Mutating a minibinder against a universal stress protein

The starting design was an 80-residue minibinder that laid its first strand alongside a strand of its target, a universal stress protein from Pseudomonadota. All structures and binding effects described here were computed, and none was measured.

Target sequence: MFNHLLLSTDGSELADKALPYTIELAKKFGSKITVCSVIDLYPYIGAIEVMPVGMDQWQDEVRKQANVALQHMSERINAAGLSCDTVVEEDAQAWRGLLAAAEKQGCDAIVIASHGRSGMTSAMLGSQTSRVLSHSKLPVLVVR

Starting design: QDVEVYLPMTDEQFEEYQALLAKDPELAEKVAPVLVDEDGKPIKYIGAPALEEDPELFEKFGSISYEEYKELEEVLNSVN

A model of the two together, with the target as the first chain:
Amino acid sequence: MFNHLLLSTDGSELADKALPYTIELAKKFGSKITVCSVIDLYPYIGAIEVMPVGMDQWQDEVRKQANVALQHMSERINAAGLSCDTVVEEDAQAWRGLLAAAEKQGCDAIVIASHGRSGMTSAMLGSQTSRVLSHSKLPVLVVR
Amino acid sequence: QDVEVYLPMTDEQFEEYQALLAKDPELAEKVAPVLVDEDGKPIKYIGAPALEEDPELFEKFGSISYEEYKELEEVLNSVN
Repeated sequence: MFNHLLLSTDGSELADKALPYTIELAKKFGSKITVCSVIDLYPYIGAIEVMPVGMDQWQDEVRKQANVALQHMSERINAAGLSCDTVVEEDAQAWRGLLAAAEKQGCDAIVIASHGRSGMTSAMLGSQTSRVLSHSKLPVLVVR
Repeated sequence: QDVEVYLPMTDEQFEEYQALLAKDPELAEKVAPVLVDEDGKPIKYIGAPALEEDPELFEKFGSISYEEYKELEEVLNSVN
């Protein structure tokens, strides 16, 4: 149980809420940790016949920001005495990318932070979080 | 600082779970209602309210043992 945790981050302070839980789970269960950021590099593919000016530079910046977020999380995990892997997953939908990363990395649980108040109603779940829950085959821990 | 644990059920388990709740309205009022995602797809899970009412229910429909869930809960409650 909980041999390999997938921690999702978008680089925001919201994702920071999930980190203490991920660390304590990994200490208790001896878990491997993979930190995942899902990015969308082609938000208008299929609507445009030619690449917009500055597309390459924009994509580079998106990748850079994802790697910065992953490095910040990795450093905090390392400071707690743990190691982790980091992955950048490309997908137009964060929920789909996250589930694909969990499968590719062999994760057996997912930890995500979500907006909203405590309690479980569809109105209190973000759209990506609700789709992770409706499509997941793994335990999912949602931190608010 | 709330943490919610979602344990997925198969389609077959979910159908059995819903049938059980239909036969036991008191249990159905004590557990969380079945939620849907923003596309209307059911969120097929078992969580803490169902666990509080019936540990054997957890063993039948959970993806981890009740004992493992209690260990998990202790860790989650230890985080400040």

Binder D2, E4 and Y6 formed backbone hydrogen bonds with target R144, V142 and V140. On one side, the binder's last helix and tail lay against target M1, F2, Y21, L25 and F29. On the other, a binder loop reached target S130, R131 and S134.

In round 1, D to N at position 39 with Y to A at position 45 was predicted to benefit binding, and both were kept. Binder N39 lost the salt bridge to target R131, while A45 grazed target L133 and binder L72 gained target L25. The salt bridge appeared dispensable, but the contacts did not clearly explain the gain.

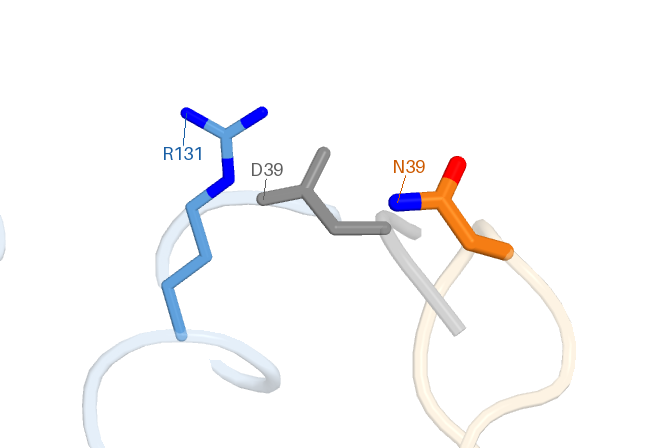
D to N at position 39 near target R131, with the old side chain gray, the new one orange and target residues blue. Throughout, dashed lines are the polar contacts of just the one model drawn; the text follows the consensus of the predictions, so the two can differ.

Round 2 combined D to T at position 2, L to E at position 7 and E to D at position 68, and predicted binding was far worse than for the best design so far. Binder T2 kept its backbone bond and D68 touched target M1, but E7 lost the leucine's contact with target P139. These small shifts left the size of the drop unexplained.

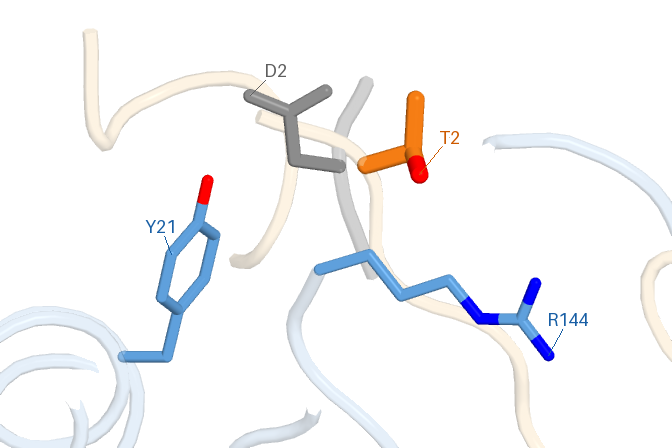
D to T at position 2, with target Y21 and R144.

In round 3, E to F at position 68 and V to K at position 75 made a much poorer predicted binder. Binder F68 reached target F2 and F29, but K75 kept only target K28, losing E24 and L25. Setting lysine against lysine may have loosened the helix, since binder L76 and V79 also lost contacts.

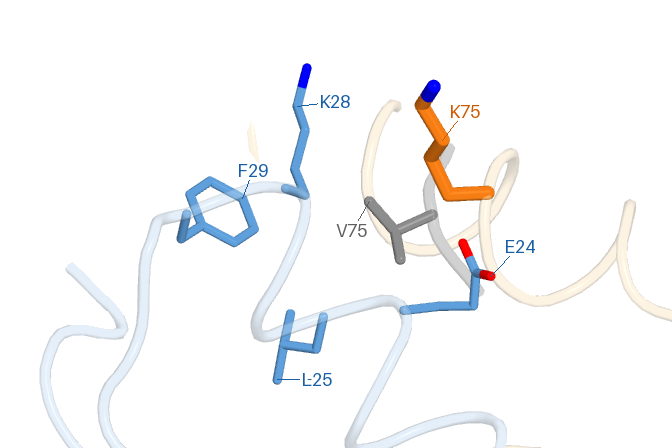
V to K at position 75, with target E24, L25, K28 and F29.

Round 4 introduced Q to S at position 1, F to V at position 14 and L to I at position 72, which raised predicted affinity and were carried forward. Of these positions, only 72 steadily touched the target: leucine had met F2 and L25, whereas isoleucine met M1, F2 and F29. Its branched shape may have suited this hydrophobic patch better, though it was not tested alone.

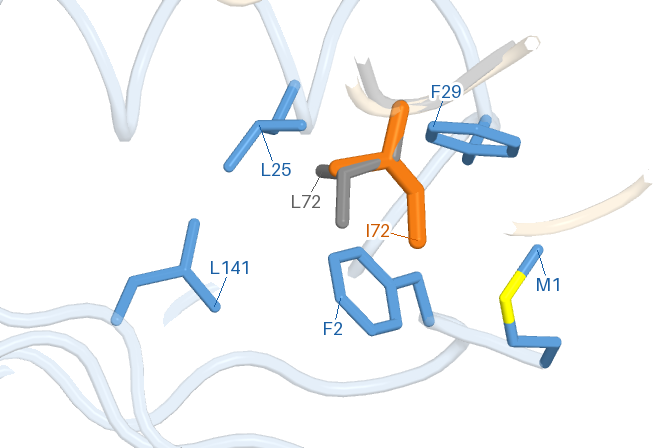
L to I at position 72, with target M1, F2, L25 and F29.

In round 5, L to F at position 76 with N to Q at position 80 was detrimental to modelled binding. Binder F76 kept target Y21 and L141 but lost L25, and Q80 dropped a hydrogen bond to target Y21. Either the bulkier ring or the missing bond could have been responsible.

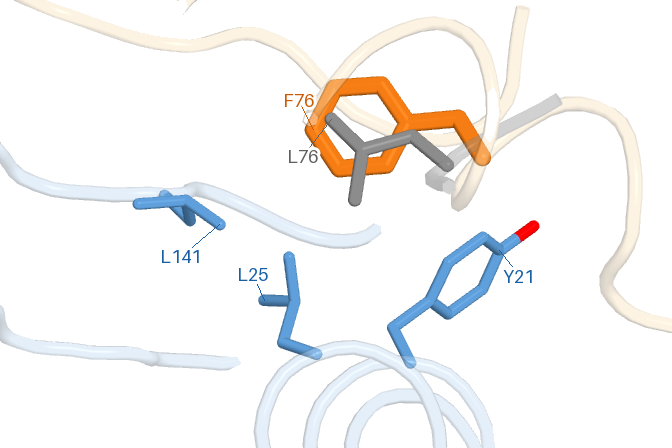
L to F at position 76, with target Y21, L25 and L141.

The round 6 variant, with Y to I at position 6, V to K at position 36 and E to M at position 73, was predicted to bind better and became the best design so far. Binder I6 kept its strand pairing and its contact with target L133, while trading target V142 for V140. Binder K36 gained a backbone hydrogen bond to target S122, and M73 made no lasting contact. A compact hydrophobic residue plausibly suited the aliphatic patch, although the new bond may also have helped.

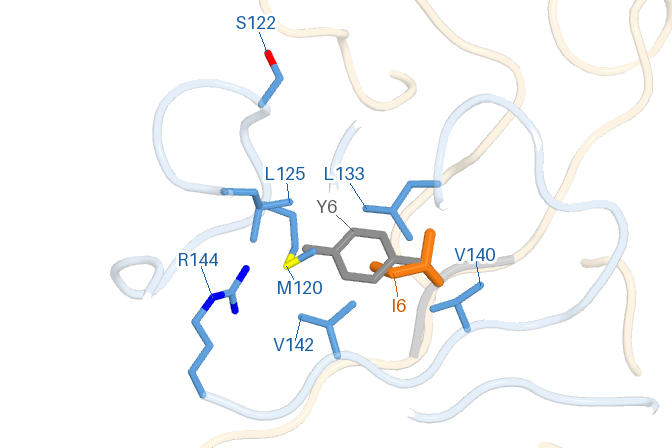
Y to I at position 6, with target L133, V140 and V142.

In round 7, D to P at position 2 and E to V at position 38 gave a roughly equivalent predicted binder and were not kept. Binder P2 touched target Y21 and retained the backbone bond to R144, presumably through its carbonyl. Binder V38, like the glutamate, only skimmed the target.

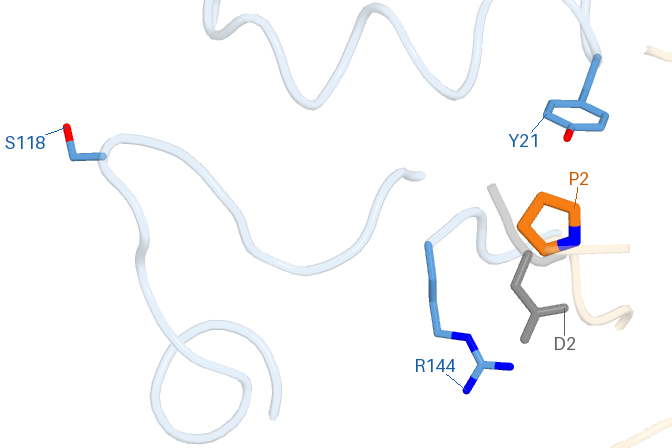
D to P at position 2, with target Y21, S118 and R144.

Introducing E to K at position 68 and E to Y at position 71 in round 8 left expected affinity about the same, and neither was adopted. The positions still rested on target M1 and F29, respectively, suggesting that neither contact needed a negative charge.

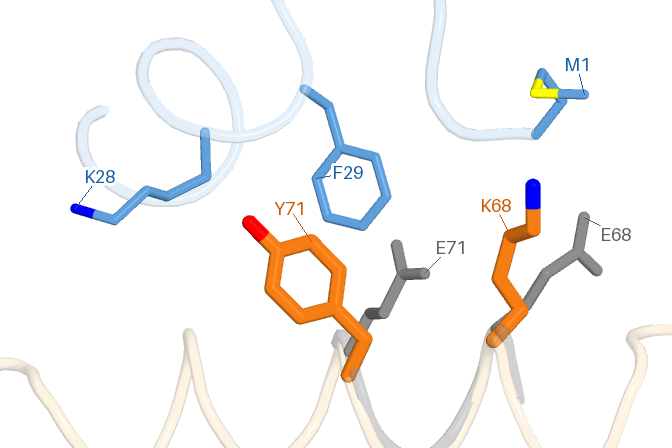
E to Y at position 71 and E to K at position 68, with target M1, K28 and F29.

In round 9, S to K at position 1, D to Y at position 2 and I to N at position 72 were strongly detrimental to predicted binding. Binder K1 lost the serine's packing and backbone hydrogen bond with target Y21, while Y2 stayed paired with target R144. Binder N72 still met target M1, F2 and F29, but burying a polar amide among hydrophobic side chains was probably costly.

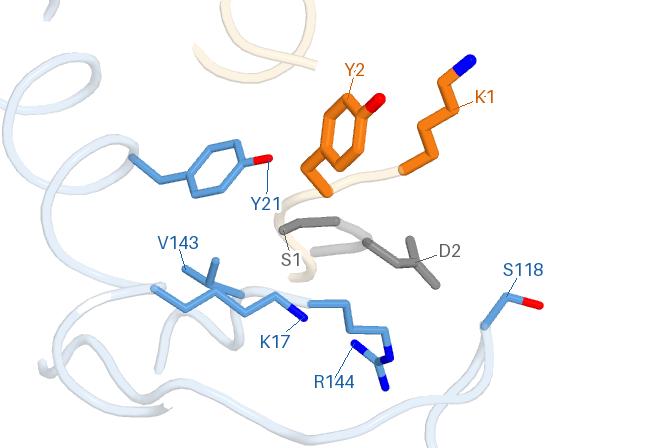
D to Y at position 2 and S to K at position 1, with target K17, Y21 and R144.

Round 10 tested I to P at position 6 with L to I at position 76, and computed binding was far worse. Binder P6, lacking an amide hydrogen, lost the backbone bond to target V140. Binder I76 kept target Y21 but lost L25 and L141, so both the strand and the helix were probably weakened.

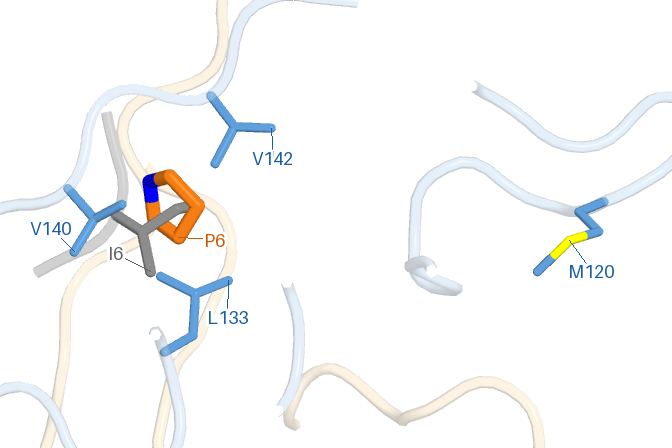
I to P at position 6, with target L133, V140 and V142.

In round 11, P to L at position 8, E to A at position 38 and L to G at position 76 made a far poorer modelled binder, which sat differently on the target. Position 8 moved from target K137 and L138 to L133 and the V140 backbone, while binder A38 and G76 held no steady contact. Removing the leucine that had covered target Y21, L25 and L141 may have released the helix.

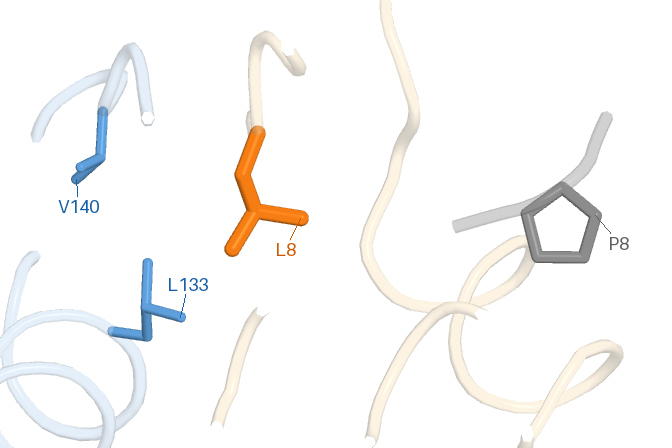
P to L at position 8, with target L133 and V140 and the old binder laid onto the new pose.

Round 12 introduced D to S at position 2, K to E at position 36 and E to D at position 71, which roughly maintained predicted affinity and were set aside. Contacts with target R144, S122 and F29 all persisted. The first two were backbone bonds, which may explain why even a charge reversal was tolerated.

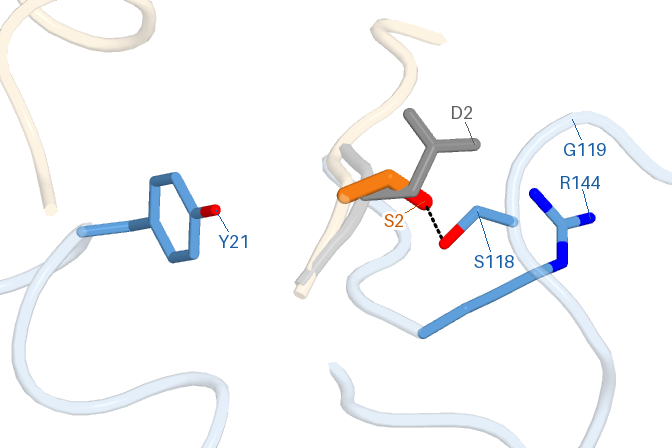
D to S at position 2, with target Y21, S118 and R144.

In round 13, L to M at position 35 with E to N at position 38 was neutral for computed binding and was not retained. Binder M35 settled more fully against target L133, while N38 merely brushed target A123, M124 and L125. The added loop contact brought no evident benefit.

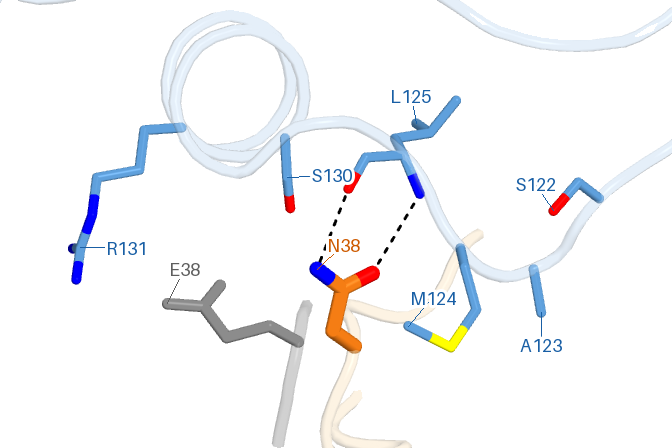
E to N at position 38, with target S122, A123, M124, L125 and S130.

The round 14 variant carried L to H at position 35, A to T at position 45 and L to F at position 76, and was predicted to bind far worse. Binder H35 lay against target S122, T45 still grazed target L133, and F76 kept the leucine's partners. The contacts gave no clear cause, although phenylalanine at position 76 had also accompanied the decline in round 5.

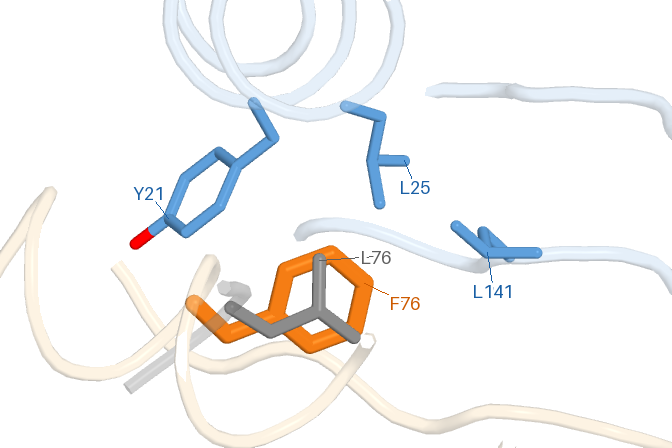
L to F at position 76, with target Y21, L25 and L141.

In round 15, K to Q at position 36, D to L at position 37 and V to F at position 79 produced a much weaker predicted binder. Binder Q36 lost the bond to target S122, and L37 had no stable partner. Binder F79 met target P20, Y21 and E24 just as valine had, so a shifted loop or crowding by the ring could have contributed.

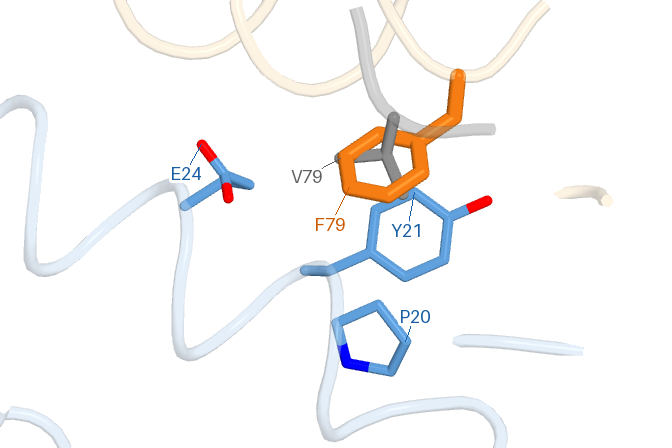
V to F at position 79, with target P20, Y21 and E24.

Introducing I to Y at position 6 and A to Y at position 45 in round 16 lowered expected affinity. Both restored tyrosines added contacts: binder Y6 reached target V142, and Y45 lay against target L133 and V140 while hydrogen bonding to S136 and L138. Binder I43, however, lost target S134. The two rings may have crowded the area around target L133.

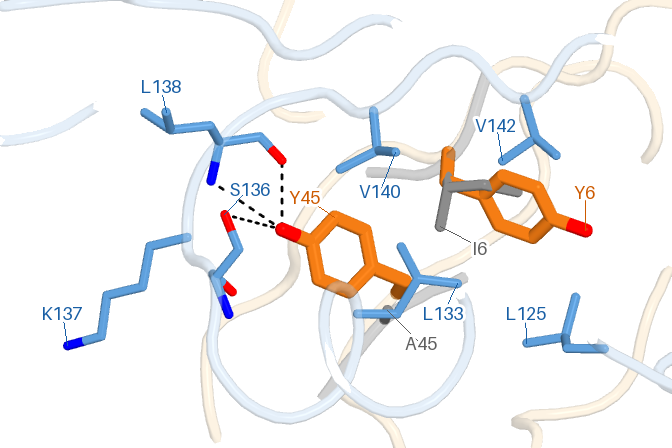
I to Y at position 6 and A to Y at position 45, with target L133, S136, L138 and V140.

In round 17, D to N at position 2, E to M at position 4 and I to K at position 6 were highly detrimental to modelled binding. The strand pairing survived, but binder M4 lost the salt bridge to target R144. Binder K6, despite bonding to the backbone of target S136, brought a charge beside hydrophobic L133 and V140. Either change could account for the drop.

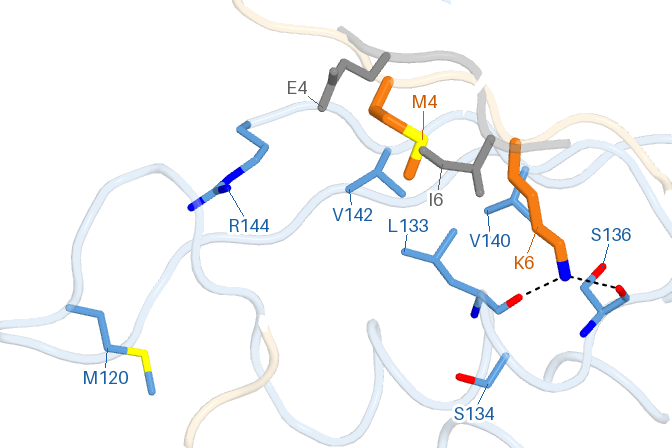
I to K at position 6 and E to M at position 4, with target L133, S136, V140 and R144.

Round 18 combined D to S at position 2, L to M at position 7 and K to D at position 36, and predicted binding about matched the best design so far, which stayed in place. The backbone bonds to target R144 and S122 held, and binder M7 gave up only a faint contact with target P139.

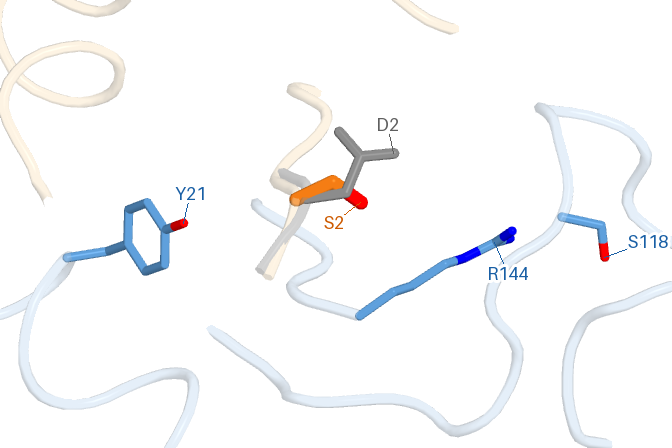
D to S at position 2, with target Y21, S118 and R144.

The best design overall came from round 6 and carried the mutations of rounds 1, 4 and 6. It was predicted to bind far better than the starting design, with a confidently modelled interface.

Final design: SDVEVILPMTDEQVEEYQALLAKDPELAEKVAPVLKDENGKPIKAIGAPALEEDPELFEKFGSISYEEYKEIMEVLNSVN

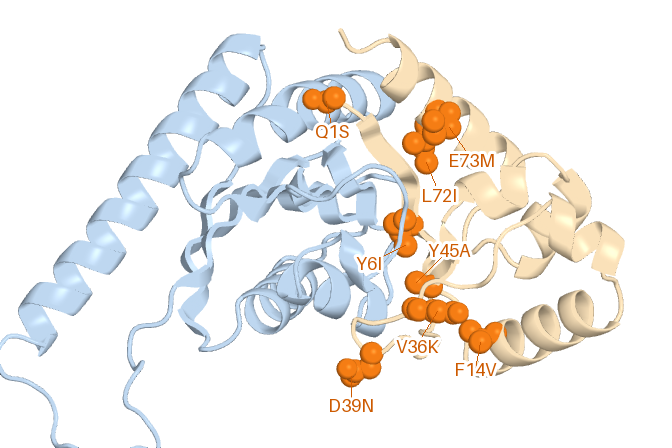
The final complex, with the target pale blue, the binder pale orange and side chains that differ from the start as orange spheres.

Because mutations always came in groups, preferences at single positions remain inferences. The predictions favored a binder strand paired with target V140, V142 and R144, carrying glutamate at position 4 for the salt bridge and isoleucine at 6 against target L133 and V140, with a small alanine at 45. Binder S1 and V3 on target Y21, and P8 on target K137 and L138, held the strand's ends. Along the last helix and tail, the predictions favored aliphatic side chains: binder I72 on target M1, F2 and F29, V75 and L76 around target L25, and V79 on target P20 and Y21.

Binder positions 2, 36, 38, 68 and 71 tolerated varied chemistry. The predictions disfavored designs with proline or lysine at 6, no acid at 4, polar residues at 72 or 75, an aromatic ring at 79, or any tested replacement for leucine at 76.